Engineer: The target is a DinB-like domain-containing protein from Bacteroidota: MKSLYDIETLAEVLDRVSQIKADTTPIWGKMNAAQMMEHCARALDFVTGKTKPPRTLLGYILGSFIKTQYFNDTPWRKNSPTSKQYLVVDDRSFLRGKDRLERLLKEFSLGGMANCTTHPSPFFGKLTAQQHGLGQYKHIDHHLKQFGV

The starting minibinder has 66 residues: MRRSREEVKAFGRFALRLIRRAARRGIDLGFFLTEDMIESLLISRVSERLGDPDLGERLLREFRDE

Predicted starting complex, target first:
Amino acid sequence: MKSLYDIETLAEVLDRVSQIKADTTPIWGKMNAAQMMEHCARALDFVTGKTKPPRTLLGYILGSFIKTQYFNDTPWRKNSPTSKQYLVVDDRSFLRGKDRLERLLKEFSLGGMANCTTHPSPFFGKLTAQQHGLGQYKHIDHHLKQFGV
Amino acid sequence: MRRSREEVKAFGRFALRLIRRAARRGIDLGFFLTEDMIESLLISRVSERLGDPDLGERLLREFRDE
């Protein structure tokens, strides 16, 4: 299992992020590259403690049943929505999002487990810092694969 | 939901419908988890519980055309 707390894993993820350009198109899904960068950055905002979102009702119903799949060895399935649609964004917006994602990846990983949020996940409830490290890798890996890297 | 294979399957179908209904209504699914990601996690869990790696794919196919 790979954890985003591992320095070799951080280096791998940063290298893969560096290969994405503003006009890189996803293999599946509806997000453009800038939207994907911001989406992943919002997850890191939470695990670095910058946000404290409330629990969701769907998370109460389903969260415990699927929780271990978030951080286990099983790769997330490539789900292909019914359409591939892109929002064209300017290069400046993409570069800001990429810079923000890279900074947050470094902050989370290099800040160590002691600096990880203790606030419950909106969907899964309480997770340990180790579980966050495993889940954040699976999350970013899923979206990097979505963009061919 | 640990009692029988049929109960696990029924819960899987219920959960897939609930996820998709919530997504069509624009309900926040988990802040940083997309519908695609949550469905993937659910299918992986159902297949694991039942020891049937193909079951998850069959459940997705049942609902993909709806």

Where does it sit?

Analyst: Binder helix 1 lies against target L58, I61, L62 and F65. The following loop reaches target R42, P53 and F123, while helix 2 runs past target Q69, W76, R77 and H139. All structures and binding outcomes here are computed, not measured.

Engineer: Each mutant builds on the best design so far, the incumbent, and replaces it only by outranking it. What about D to V at position 36 with L to F at 41?

Analyst: That is predicted to bind far worse. In helix 2, D36 originally touches target N79, and L41 sits against target I66, Q69 and W76. Phenylalanine may crowd that pocket, but the mutant cannot be placed reliably, and either mutation could be responsible.

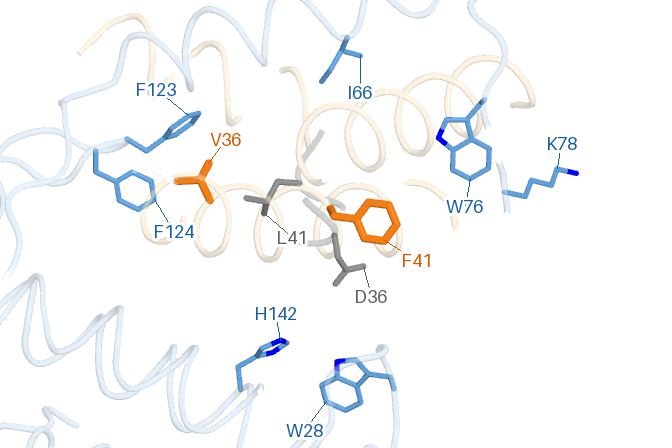
L to F at 41 and D to V at 36, old side chains gray and new orange, with target residues including I66 and W76 in blue. In every panel, a dashed line is a polar contact in that particular model; a bond that most other predictions lack is treated as absent in the text.

Engineer: E to F at position 48, with L to M at 60?

Analyst: The pair is expected to reduce affinity. Phenylalanine cannot reproduce E48's hydrogen bond to target Q69, whereas L60 in helix 3 has no stable contact to lose. That suggests position 48, though the mutant's placement is uncertain.

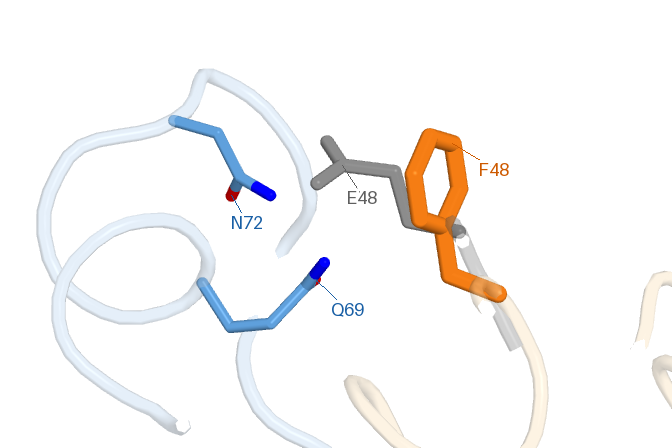
E to F at 48, beside target Q69 and N72.

Engineer: A to I at position 15, G to I at 30, F to V at 31 and S to Y at 44?

Analyst: Together they are predicted to be very harmful. Beforehand, A15 meets target L62, G30 grazes the surface, F31 rests on target R42 and P53, and S44 hydrogen-bonds to target Q69. Three positions gain bulk and one loses its ring, but no dependable structure shows which matters.

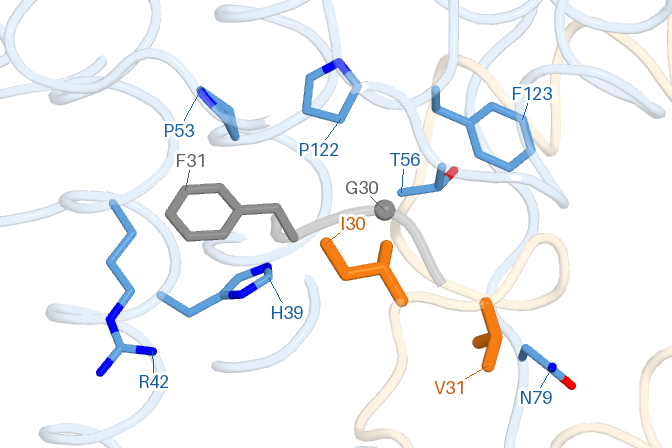
F to V at 31 and G to I at 30, overlaid on the earlier pose near target R42, P53 and T56.

Engineer: V to A at position 8 and F to L at 31?

Analyst: This mutant is predicted to bind worse. V8 has no lasting target contact, so losing the ring against target R42 and P53 seems the likelier cause. The new arrangement is unresolved.

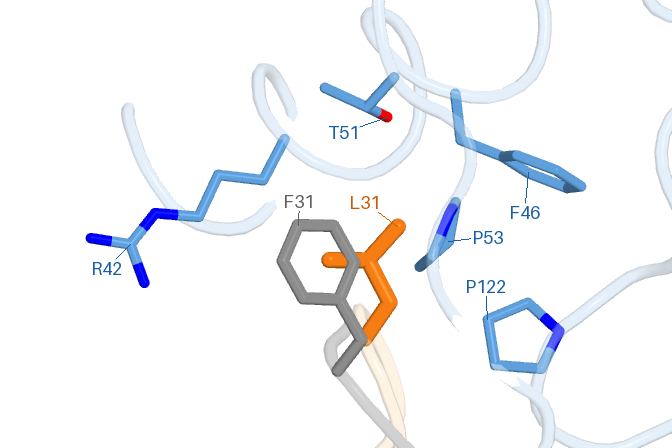
F to L at 31, near target R42 and P53.

Engineer: F to E at position 11 alone?

Analyst: It is predicted to be harmful. F11 in helix 1 covers target L62 and F65. A charge probably suits that greasy patch poorly, although there is no trustworthy pose to confirm it.

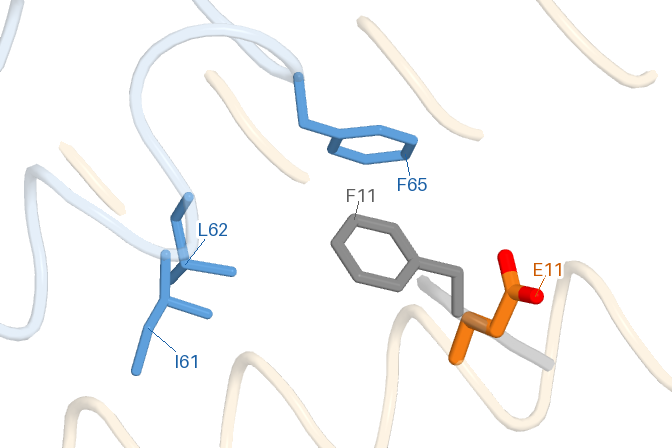
F to E at 11, with target I61, L62 and F65.

Engineer: F to Y at position 31 and S to N at 44?

Analyst: They are expected to enhance affinity, and this becomes the incumbent. Y31 keeps target R42 and P53 and adds T51 and P122. N44 trades a hydrogen bond to target Q69 for bonds to target R77 and the P75 backbone. Either the hydroxyl-bearing ring or the amide's longer reach could help.

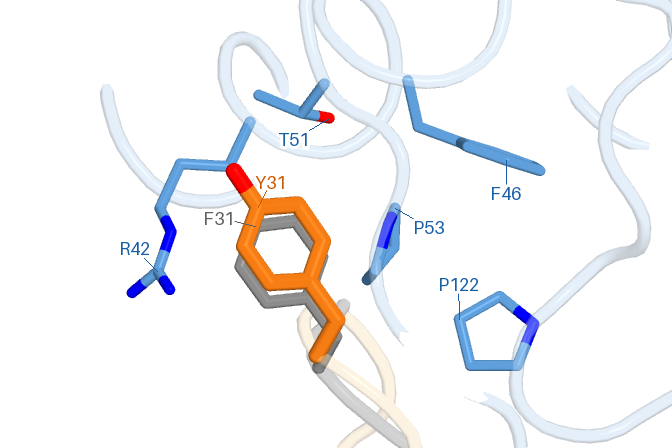
F to Y at 31, among target R42, T51, P53 and P122.

Engineer: L to M at position 41 and L to R at 60?

Analyst: The combination is predicted to be helpful, and both carry forward. M41 touches the same target residues as the incumbent's leucine: I66, Q69, Y70, W76 and F124. Position 60 stays against target N79. Flexible methionine may fit more comfortably, but the contacts don't explain the gain.

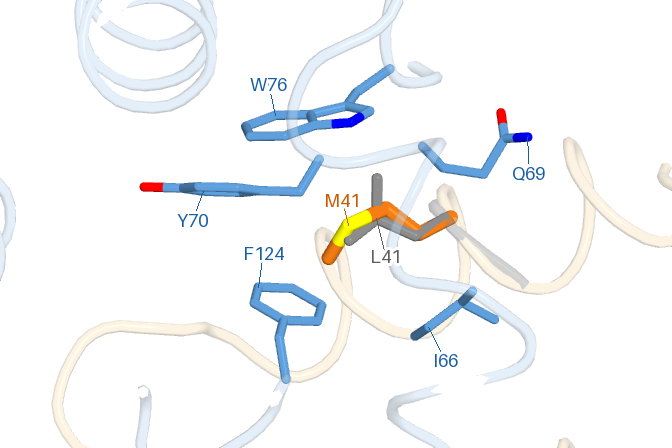
L to M at 41, surrounded by target I66, Q69, Y70, W76 and F124.

Engineer: R to M at position 3, M to D at 37, I to V at 43 and R to A at 45?

Analyst: This set is predicted to bind better and takes over as incumbent. Where M37 simply lies against target W76 and H139, D37 hydrogen-bonds to target H39, H139 and H143, plausibly a better match for clustered histidines. M3 newly reaches target F65, V43 retains target R77, and A45 keeps only target F65, without arginine's backbone bond. No single mutation can take the credit.

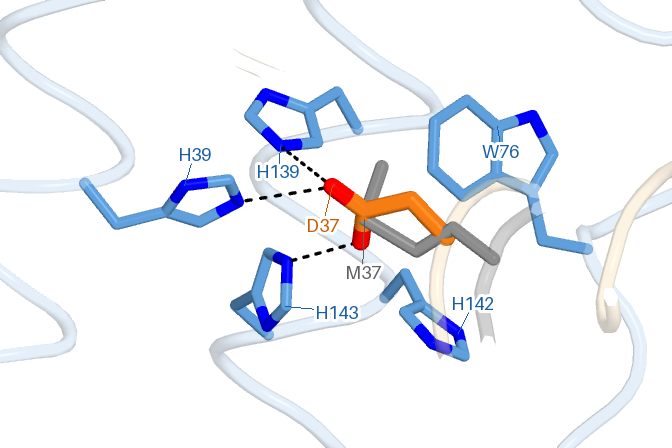
M to D at 37, facing target H39, H139 and H143.

Engineer: L to E at position 55?

Analyst: It is expected to enhance affinity, so it stays. Neither residue at this helix 3 position steadily touches the target. Elsewhere, binder R60 gains a hydrogen bond to target N79, while S40 loses a backbone bond to target R77. Any benefit is presumably indirect.

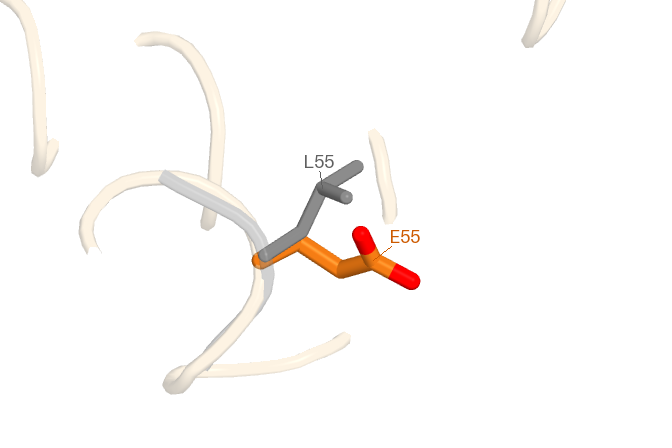
L to E at 55, with no target residue close enough to draw.

Engineer: K to R at position 9, F to D at 32 and F to V at 63?

Analyst: Predicted binding is better, and all three join the incumbent. Positions 9 and 63 make no steady contact. In the loop, D32 keeps target A43 but gives up F32's contacts with target H39, R42, F46 and P122. Those losses leave the improvement unexplained.

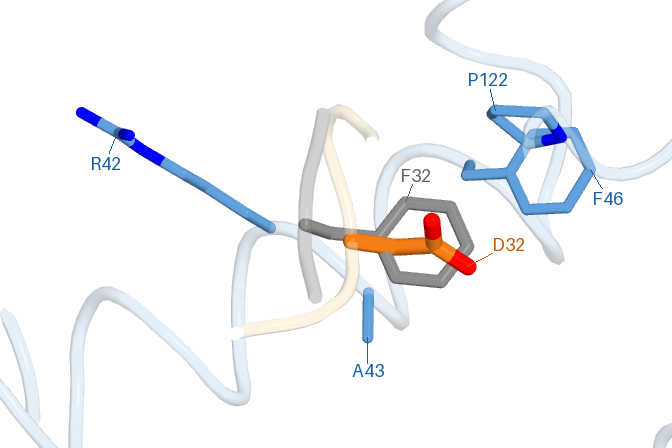
F to D at 32, near target R42, A43, F46 and P122.

Engineer: M to L at position 3 and E to Q at 48?

Analyst: That pair is predicted to be harmful. L3 still meets target F65, and Q48 bonds to target N72 and the Q69 backbone instead of its side chain. Meanwhile, binder D36 loses hydrogen bonds to target W28 and H142, which may outweigh the additions.

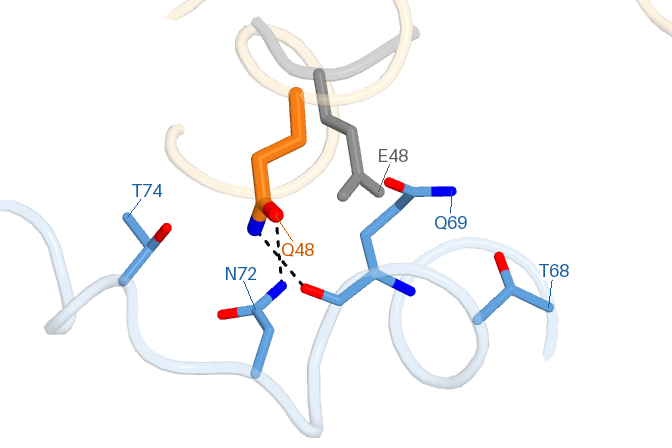
E to Q at 48, beside target Q69, N72 and T74.

Engineer: D to R at position 37, N to D at 44, and R to L at both 60 and 64?

Analyst: They are expected to reduce affinity sharply. The binder shifts, and R37 replaces three histidine bonds with one to target H142. D44 loses the bond to target P75, and L60 those to target K78 and N79; position 64 is marginal either way. Arginine may be too long for the histidine site, while charged aspartate cannot donate to a backbone carbonyl.

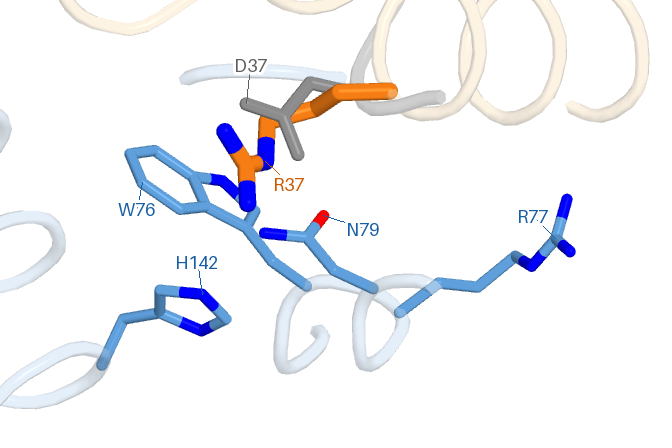
D to R at 37, with the old binder overlaid on the new pose near target W76 and H142.

Engineer: Y to I at position 31 and R to I at 64?

Analyst: The prediction is worse binding. I31 retains target R42 and P53 but misses T51, while position 64 loses only a glancing touch on target N79. This again suggests that a ring suits position 31.

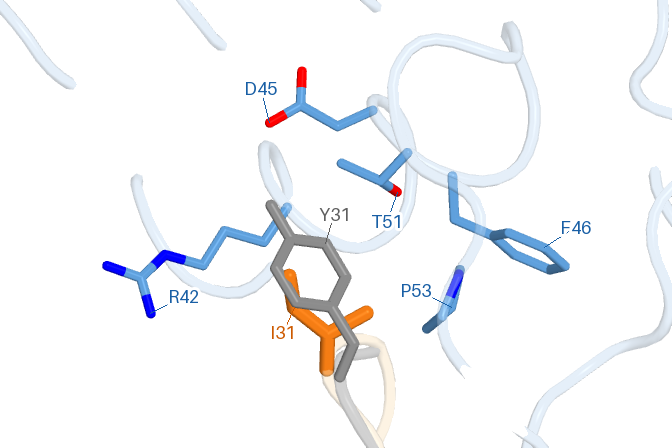
Y to I at 31, near target R42, T51 and P53.

Engineer: A to L at position 15, D to E at 36, D to N at 37 and R to I at 64?

Analyst: This mutant is predicted to bind far worse. Yet N37 keeps all three histidine bonds, E36 still bonds to target W28 and H142, though not N79, and L15 adds target F65. I64 is out of contact. Losing the charge at 37 might matter, or L15 might displace binder F11, which loses target L62.

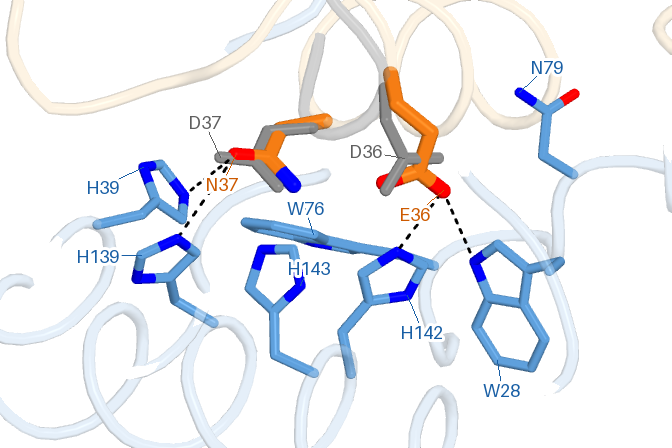
D to N at 37 and D to E at 36, with target W28, H39, H139, H142 and H143.

Engineer: M to Y at position 41?

Analyst: By itself it is predicted to be very harmful. Y41 stays in the pocket but loses target Q69, and neighbouring binder S40 lets go of target R77. The ring is probably too bulky, consistent with the earlier phenylalanine mutant.

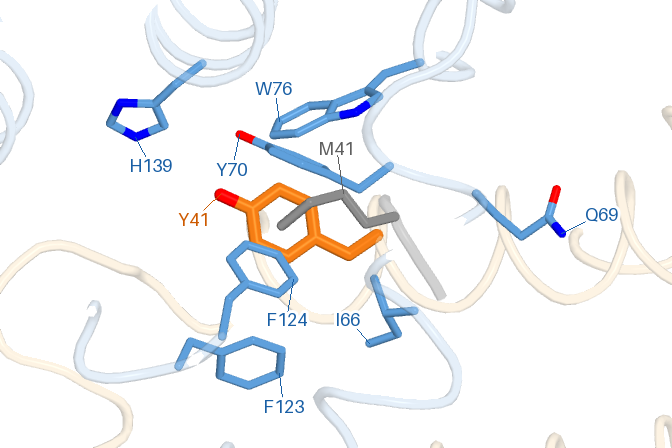
M to Y at 41, among target I66, Q69, Y70, W76 and F124.

Engineer: L to K at position 29, Y to F at 31, L to D at 33 and R to E at 49?

Analyst: These are expected to reduce affinity greatly. D33 abandons target F123 and F124 for target M31, F31 keeps only target P53, and E49 loses arginine's hold on target F65. K29 loses just faint contacts. Removing leucine from an aromatic patch is one plausible cause among several.

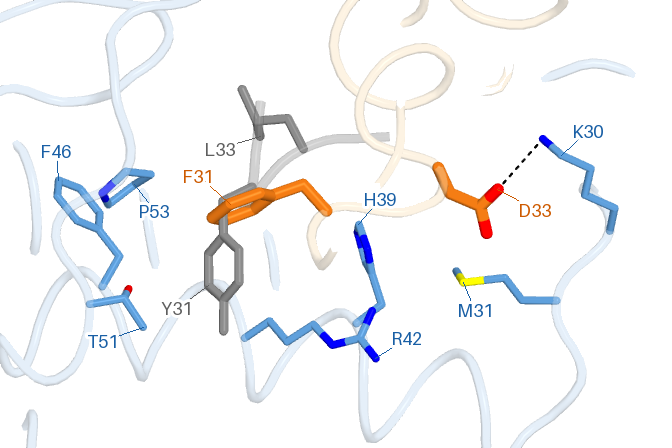
Y to F at 31 and L to D at 33, near target M31, R42 and P53.

Engineer: D to S at position 28, D to M at 37, E to I at 48 and R to N at 49?

Analyst: Much worse binding is predicted. M37 touches histidines without hydrogen-bonding, I48 loses the bond to target Q69, and N49 loses that to the target F65 backbone. Position 28 still skims target T56. The missing polar contacts may together account for the drop.

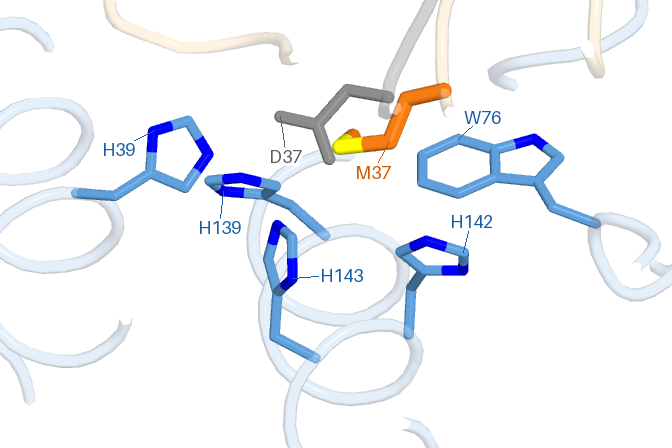
D to M at 37, beside target W76, H139, H142 and H143.

Engineer: Which design comes out best?

Analyst: The incumbent that takes in R9, D32 and V63: MRMSREEVRAFGRFALRLIRRAARRGIDLGYDLTEDDIESMLVNAVSERLGDPDEGERLRREVRDE

It also carries M3, Y31, D37, M41, V43, N44, A45, E55 and R60. It is predicted to bind far better than the start, with a confidently modelled interface.

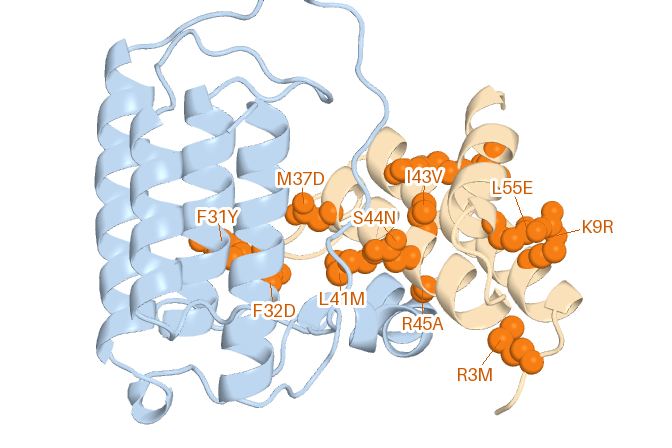
The final complex, target pale blue and binder pale orange, with side chains that differ from the start as orange spheres.

Engineer: What does this target want from a binder?

Analyst: The predictions favor hydrophobic binder residues at 11, against target L62 and F65, and at 33, against target F123 and F124. They favor tyrosine at 31 and flexible methionine at 41. The polar side of the interface prefers aspartates at 36 and 37 by the target histidines, with N44, E48, R49 and R60 supplying further hydrogen bonds.

Most of this is inferred from combined mutations. Single mutants support glutamate at 55, away from the interface, and argue against glutamate at 11 and tyrosine at 41. More tentatively, avoid removing the ring at 31, charging position 33, or replacing D36, D37 or E48.